# Nanobody variants against the ribosomal silencing factor RsfS

The nanobody covers a surface of Planctomycetales RsfS made of several strands, neighbouring loops and a helical stretch. Aromatic and leucine side chains give this surface a hydrophobic character, with charged residues among them.

Target sequence: MVLDTNSPAQPPAPTNPALEARRRESLESACFVAKLCEEFRGRDTVVLDLTAVTPVFDFFVITTCTNPRTMAAIANEARVQMKARGNSVPRAEGEKVSTWLLQDWGDIVAHFMLPEARELYDLEGLWADAKRVDWQSIAGVPAVTSSN

Starting nanobody sequence: QVQLQESGGGTVQPGGSLKLSCSAAPEAEKELAAVGWFRQAPGQEREFVAGILFAVEYTYYADSVKGRFTISRDNAMNAVYLQMNSVKAEDTAVYYCAATLAKDVYYIFNNFIYWGQGTQVTVSS

Predicted structure:
Amino acid sequence: MVLDTNSPAQPPAPTNPALEARRRESLESACFVAKLCEEFRGRDTVVLDLTAVTPVFDFFVITTCTNPRTMAAIANEARVQMKARGNSVPRAEGEKVSTWLLQDWGDIVAHFMLPEARELYDLEGLWADAKRVDWQSIAGVPAVTSSN
Amino acid sequence: QVQLQESGGGTVQPGGSLKLSCSAAPEAEKELAAVGWFRQAPGQEREFVAGILFAVEYTYYADSVKGRFTISRDNAMNAVYLQMNSVKAEDTAVYYCAATLAKDVYYIFNNFIYWGQGTQVTVSS
């Protein structure tokens, strides 16, 4: 068994324009959610591209929230604005734990986490083979990395 | 070291149902974060079937089994189940359960550390 077969080097499916268009739309929506997270005071927001790692999800959005009230507000704003963008109502989970909310739009799953949950559950580590997306570039947020 | 034990495999007719079970003996590791079911048919790569994240009770599925298979957890029994309905010939495989740990600061990489030995499911007329 060769462990490198888990790498994201799987060649893309040859010429499936409908799939590529759907994934591009999902990518743009995931980056839009990441932007919302930061606008509503989320921190350390990442977008993970899971398309080469698992067939189940396309993108995770993960953000750190300072307290439960802020967490609920960001999650609610994401639901409202994704609906305005034409997305369905997400399946929401995590209401039994005060430190982690999850919203599932199918291809995109957003995780809104207090710092203790982010560290304890370490979703980035669970999906360490996923590529990180430069969501700021895609969402049209000015790049800070161009500053010295 | 946590040992996972699958059970419930066997032969089932197309369109039928079967329920697989995954249990872990009590071990020093008390907080599993997730359990997944995987399967491998002869000559094929192991593929993901279904998973459950314990903290938020979130379930997720490969497209090939959505609407037919259901993963669930019994907290009292400390067991995870895979209910297989409307089975098809292509569901024939060895089914494995696998688990990841809750992380606080000790994790490194791929967290599907614990694997069961597998249970055979055969769909035949």

Residues are numbered sequentially along each chain, not by an antibody scheme. All structures are predicted, and every binding outcome is computed from them rather than measured. Each trial is compared with the parent, the best design up to that point.

## Trial 1: V56I

In the predictions, V56I appears to boost binding. Valine at this CDR2 position rests against target G94 and W100. Isoleucine keeps both and adds target V97 and L102, while the pose shifts and binder A55 loses contact with target W100. The extra carbon probably fills this hydrophobic patch more fully. The mutation is carried forward.

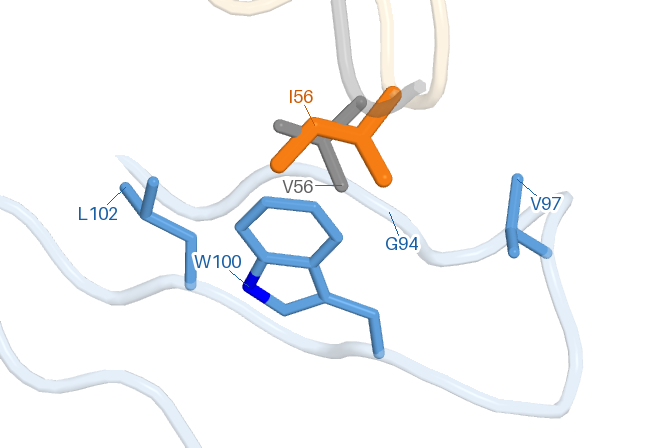
V56I beside target G94, V97, W100 and L102, with the old side chain gray, the new one orange and target residues blue. Dashes in these pictures mark polar contacts in a single prediction; a bond that most other predictions lack is treated as absent in the text.

## Trial 2: A34W

As a result of A34W, predicted affinity increases sharply. This CDR1 alanine has no consistent partner, whereas tryptophan reaches target L126, plausibly burying it under the indole ring. The pose also shifts: binder E31 hydrogen-bonds to target Y121, and binder A102 meets target L120 and Y121. Binder V105 and F109 lose their contacts with target Y121 and F57, respectively. This variant becomes the parent.

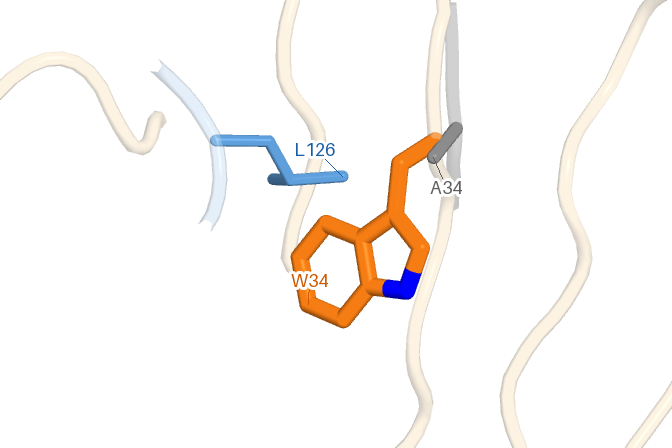
A34W beside target L126, with the old binder superimposed on the new pose.

## Trial 3: F112Y

The F112Y variant is predicted to bind about as well as the parent. Although the pose shifts, neither ring at this CDR3 position engages the target consistently, so the hydroxyl seems to add nothing. The parent is unchanged.

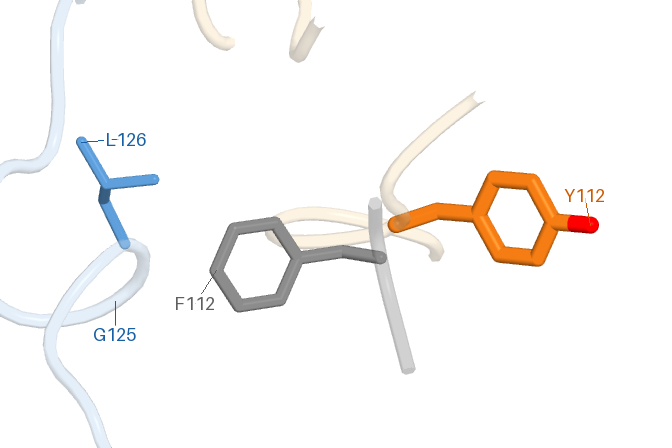
F112Y with target G125 and L126.

## Trial 4: Y60F

In the models, Y60F appears to compromise binding. Both rings at this CDR2 position lie against target V56 and F57. The hydroxyl seems to matter, but the contacts do not reveal why. Tyrosine stays.

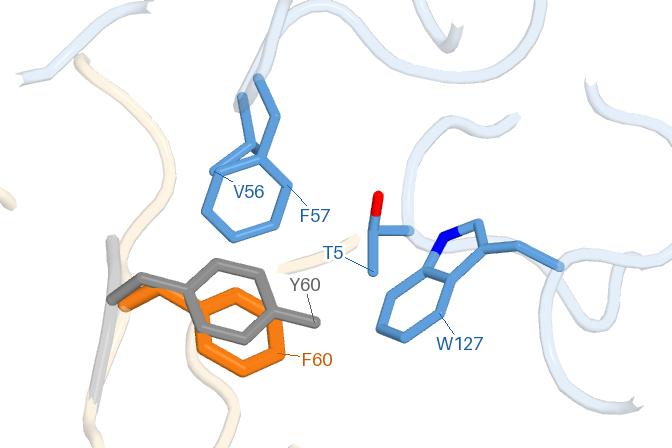
Y60F with target T5, V56, F57 and W127.

## Trial 5: T59S

With T59S, computed affinity holds. Like threonine, serine at this CDR2 position makes a backbone hydrogen bond and a second hydrogen bond to target R91. The threonine methyl group therefore looks dispensable. The parent keeps T59.

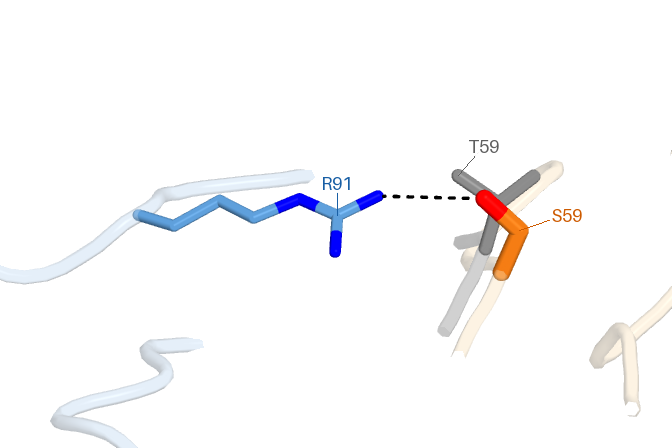
T59S with target R91.

## Trial 6: Y58T

The Y58T variant is predicted to bind far worse. In the parent, this CDR2 tyrosine lies against target F57, R91, E93, L102 and D104, and hydrogen-bonds to D104. With threonine, the nanobody cannot be placed reliably. The short side chain probably can neither fill the ring's space nor reach the aspartate. The mutation is dropped.

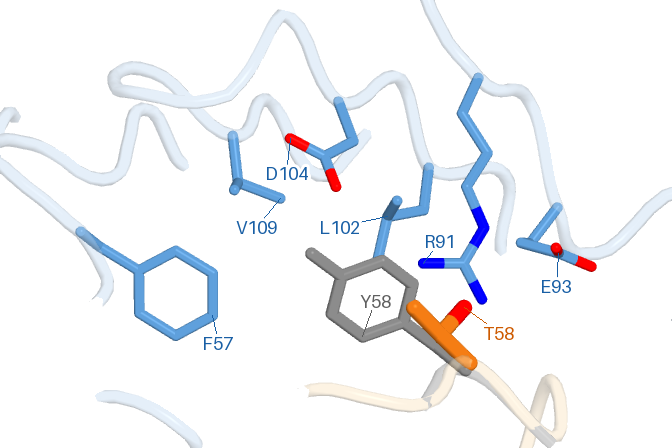
Y58T superimposed on the parent's pose, with target F57, R91, E93, L102, D104 and V109.

## Trial 7: F112A

Computationally, F112A appears to be neutral. Neither residue has a stable target contact, which may explain why removing the ring is tolerated. Binder Y60 gains a contact with target W127 without evident benefit, and the parent stands.

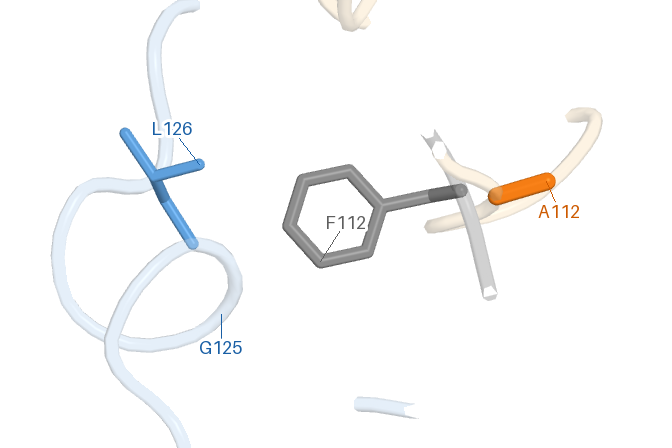
F112A with target G125 and L126.

## Trial 8: L53D

As a result of L53D, predicted affinity decreases steeply. The CDR2 leucine sits against target W100 and L123, while the aspartate variant yields no reliable binding pose. A likely cause is the cost of stripping water from a carboxylate in such nonpolar surroundings. Leucine is retained.

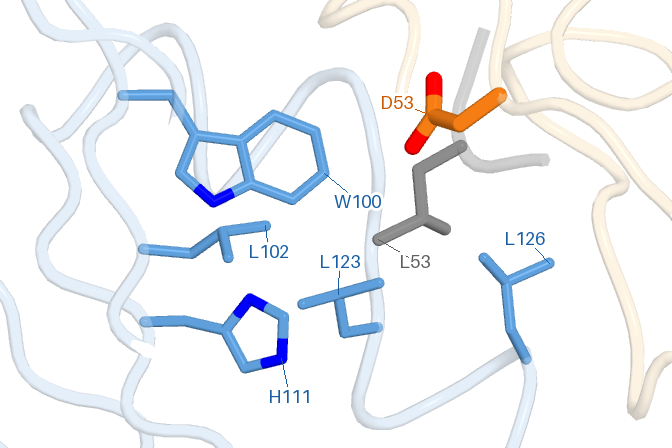
L53D with target W100, L102, H111, L123 and L126.

## Trial 9: Y107F

The Y107F variant is expected to bind much like the parent. This CDR3 tyrosine touches target G125 in the starting design but has no persistent contact in the current parent, and phenylalanine has none either. Binder I113 picks up target M1, to no clear effect. The mutation is not kept.

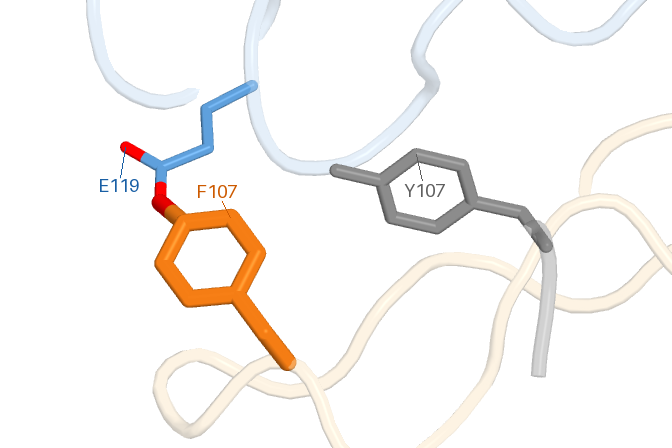
Y107F with target E119, the old binder superimposed on the new pose.

## Trial 10: T59M

In the predictions, T59M appears to be neutral. Methionine preserves the backbone hydrogen bond to target R91 but loses the second one. Together with T59S, this suggests that the side chain contributes little here. Threonine remains.

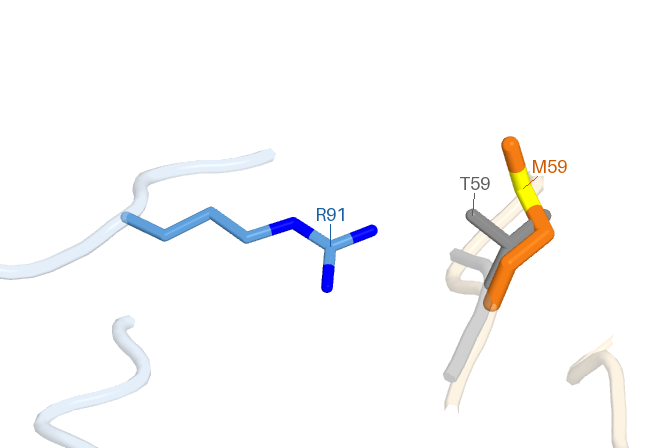
T59M with target R91.

## Trial 11: T100Y

With T100Y, modelled affinity increases. Threonine at this CDR3 position touches only target L126. Tyrosine extends across target D122, G125 and L126 and hydrogen-bonds to D122, while the pose shifts and binder A33 meets target Y121. A long ring with a polar tip seems to suit this partly hydrophobic, partly acidic patch. The variant becomes the parent.

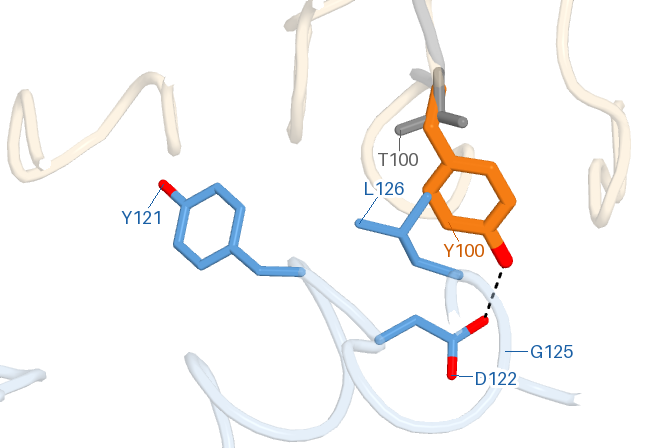
T100Y with target Y121, D122, G125 and L126.

## Trial 12: F112W

The F112W variant is predicted to bind about the same. In the new parent, binder F112 touches target M1, whereas tryptophan finds no lasting partner. This contact with the target's N-terminus seems to be worth little. Phenylalanine stays.

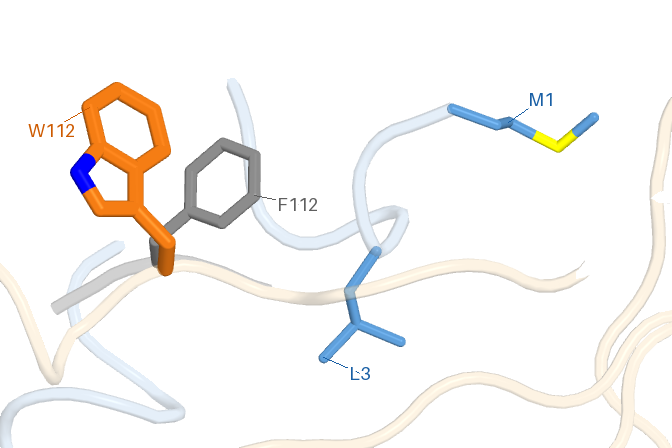
F112W with target M1 and L3.

## Trial 13: Y100V

In the models, Y100V appears to compromise binding. Valine keeps target L126 but gives up G125 and D122, including the hydrogen bond. The pose shifts, and binder A33 leaves target Y121. Binder V100, N111 and I113 now touch target M1, and binder W34 reaches target L3, but these N-terminal contacts apparently do not compensate. Tyrosine is retained.

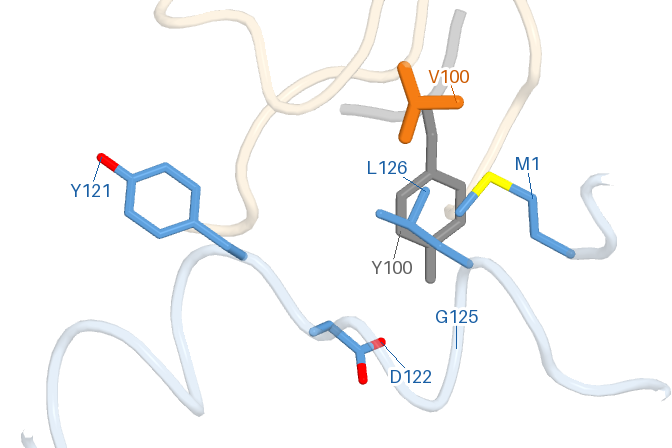
Y100V with target M1, Y121, D122, G125 and L126.

## Trial 14: A102I

After A102I, computed affinity holds. Both residues at this CDR3 position contact target L120 and Y121, but binder E31 loses its packing and hydrogen bond with Y121. The added bulk may offset that loss, or both effects may be small. The parent keeps alanine.

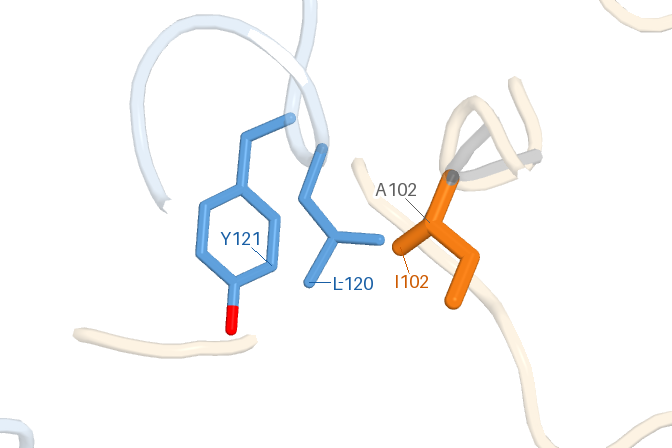
A102I with target L120 and Y121.

## Trial 15: W34F

The W34F variant is predicted to bind worse. Phenylalanine still touches target L126, and binder Y100 even gains a hydrogen bond to that residue's backbone, so the contacts alone do not explain the decline. Since alanine also ranks below tryptophan, the larger surface of the indole may be what counts. The mutation is dropped.

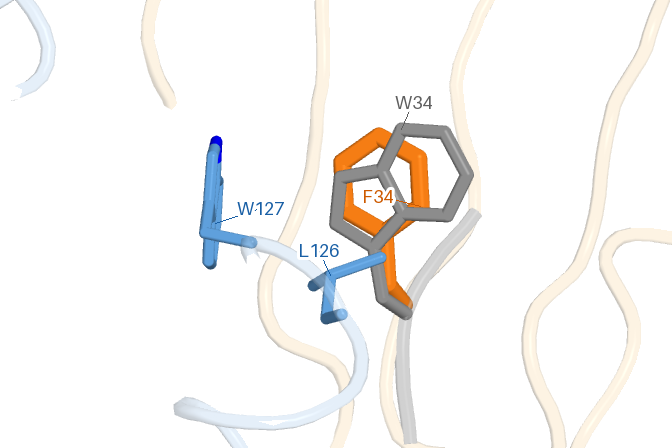
W34F with target L126 and W127.

## Trial 16: F112M

Computationally, F112M appears to be neutral. Methionine loses the contact with target M1 and forms no stable replacement, again suggesting that binder position 112 contributes little. The parent is unchanged.

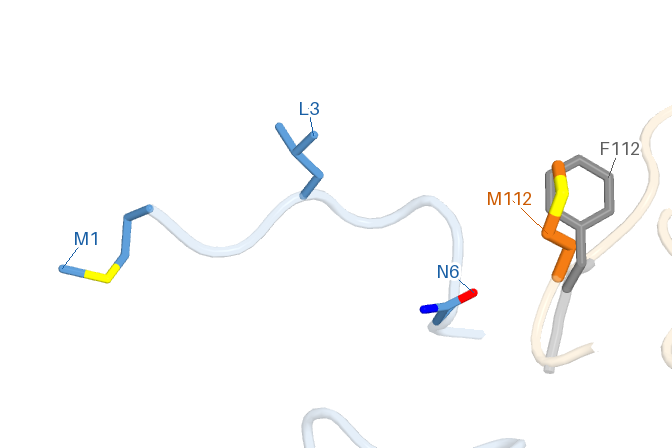
F112M with target M1, L3 and N6.

## The V56I+A34W+T100Y design

The best design of the series is V56I+A34W+T100Y. It is predicted to bind far better than the starting nanobody, and its interface is modelled with confidence.

Final sequence: QVQLQESGGGTVQPGGSLKLSCSAAPEAEKELAWVGWFRQAPGQEREFVAGILFAIEYTYYADSVKGRFTISRDNAMNAVYLQMNSVKAEDTAVYYCAAYLAKDVYYIFNNFIYWGQGTQVTVSS

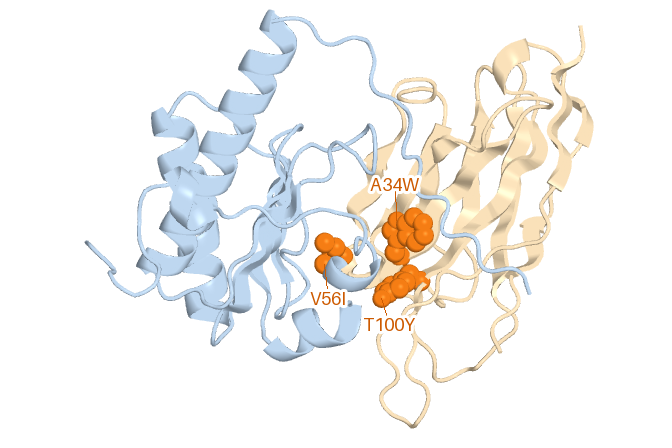
The whole final complex, with the target pale blue, the binder pale orange and the side chains that differ from the start as orange spheres.

## What the predictions favor against RsfS

On the strands and adjoining loops, the predictions favor hydrophobic and aromatic CDR2 residues. Binder L53 and I56 cover target W100, with isoleucine preferred to valine at 56. Binder Y58 combines broad packing with a hydrogen bond to target D104, and tyrosine outranks phenylalanine at binder position 60.

Along the helical stretch, they favor large aromatics: tryptophan at binder position 34 against target L126, and tyrosine at binder position 100, which also reaches target D122.

Binder positions 59, 102, 107 and 112 tolerate the substitutions tried without predicted gain, and extra contacts with the target's N-terminus bring no evident advantage. The changes to avoid are smaller side chains at binder positions 34 and 100, removal of the hydroxyl at 60 and, above all, a short residue such as threonine at 58 or an acidic one such as aspartate at 53.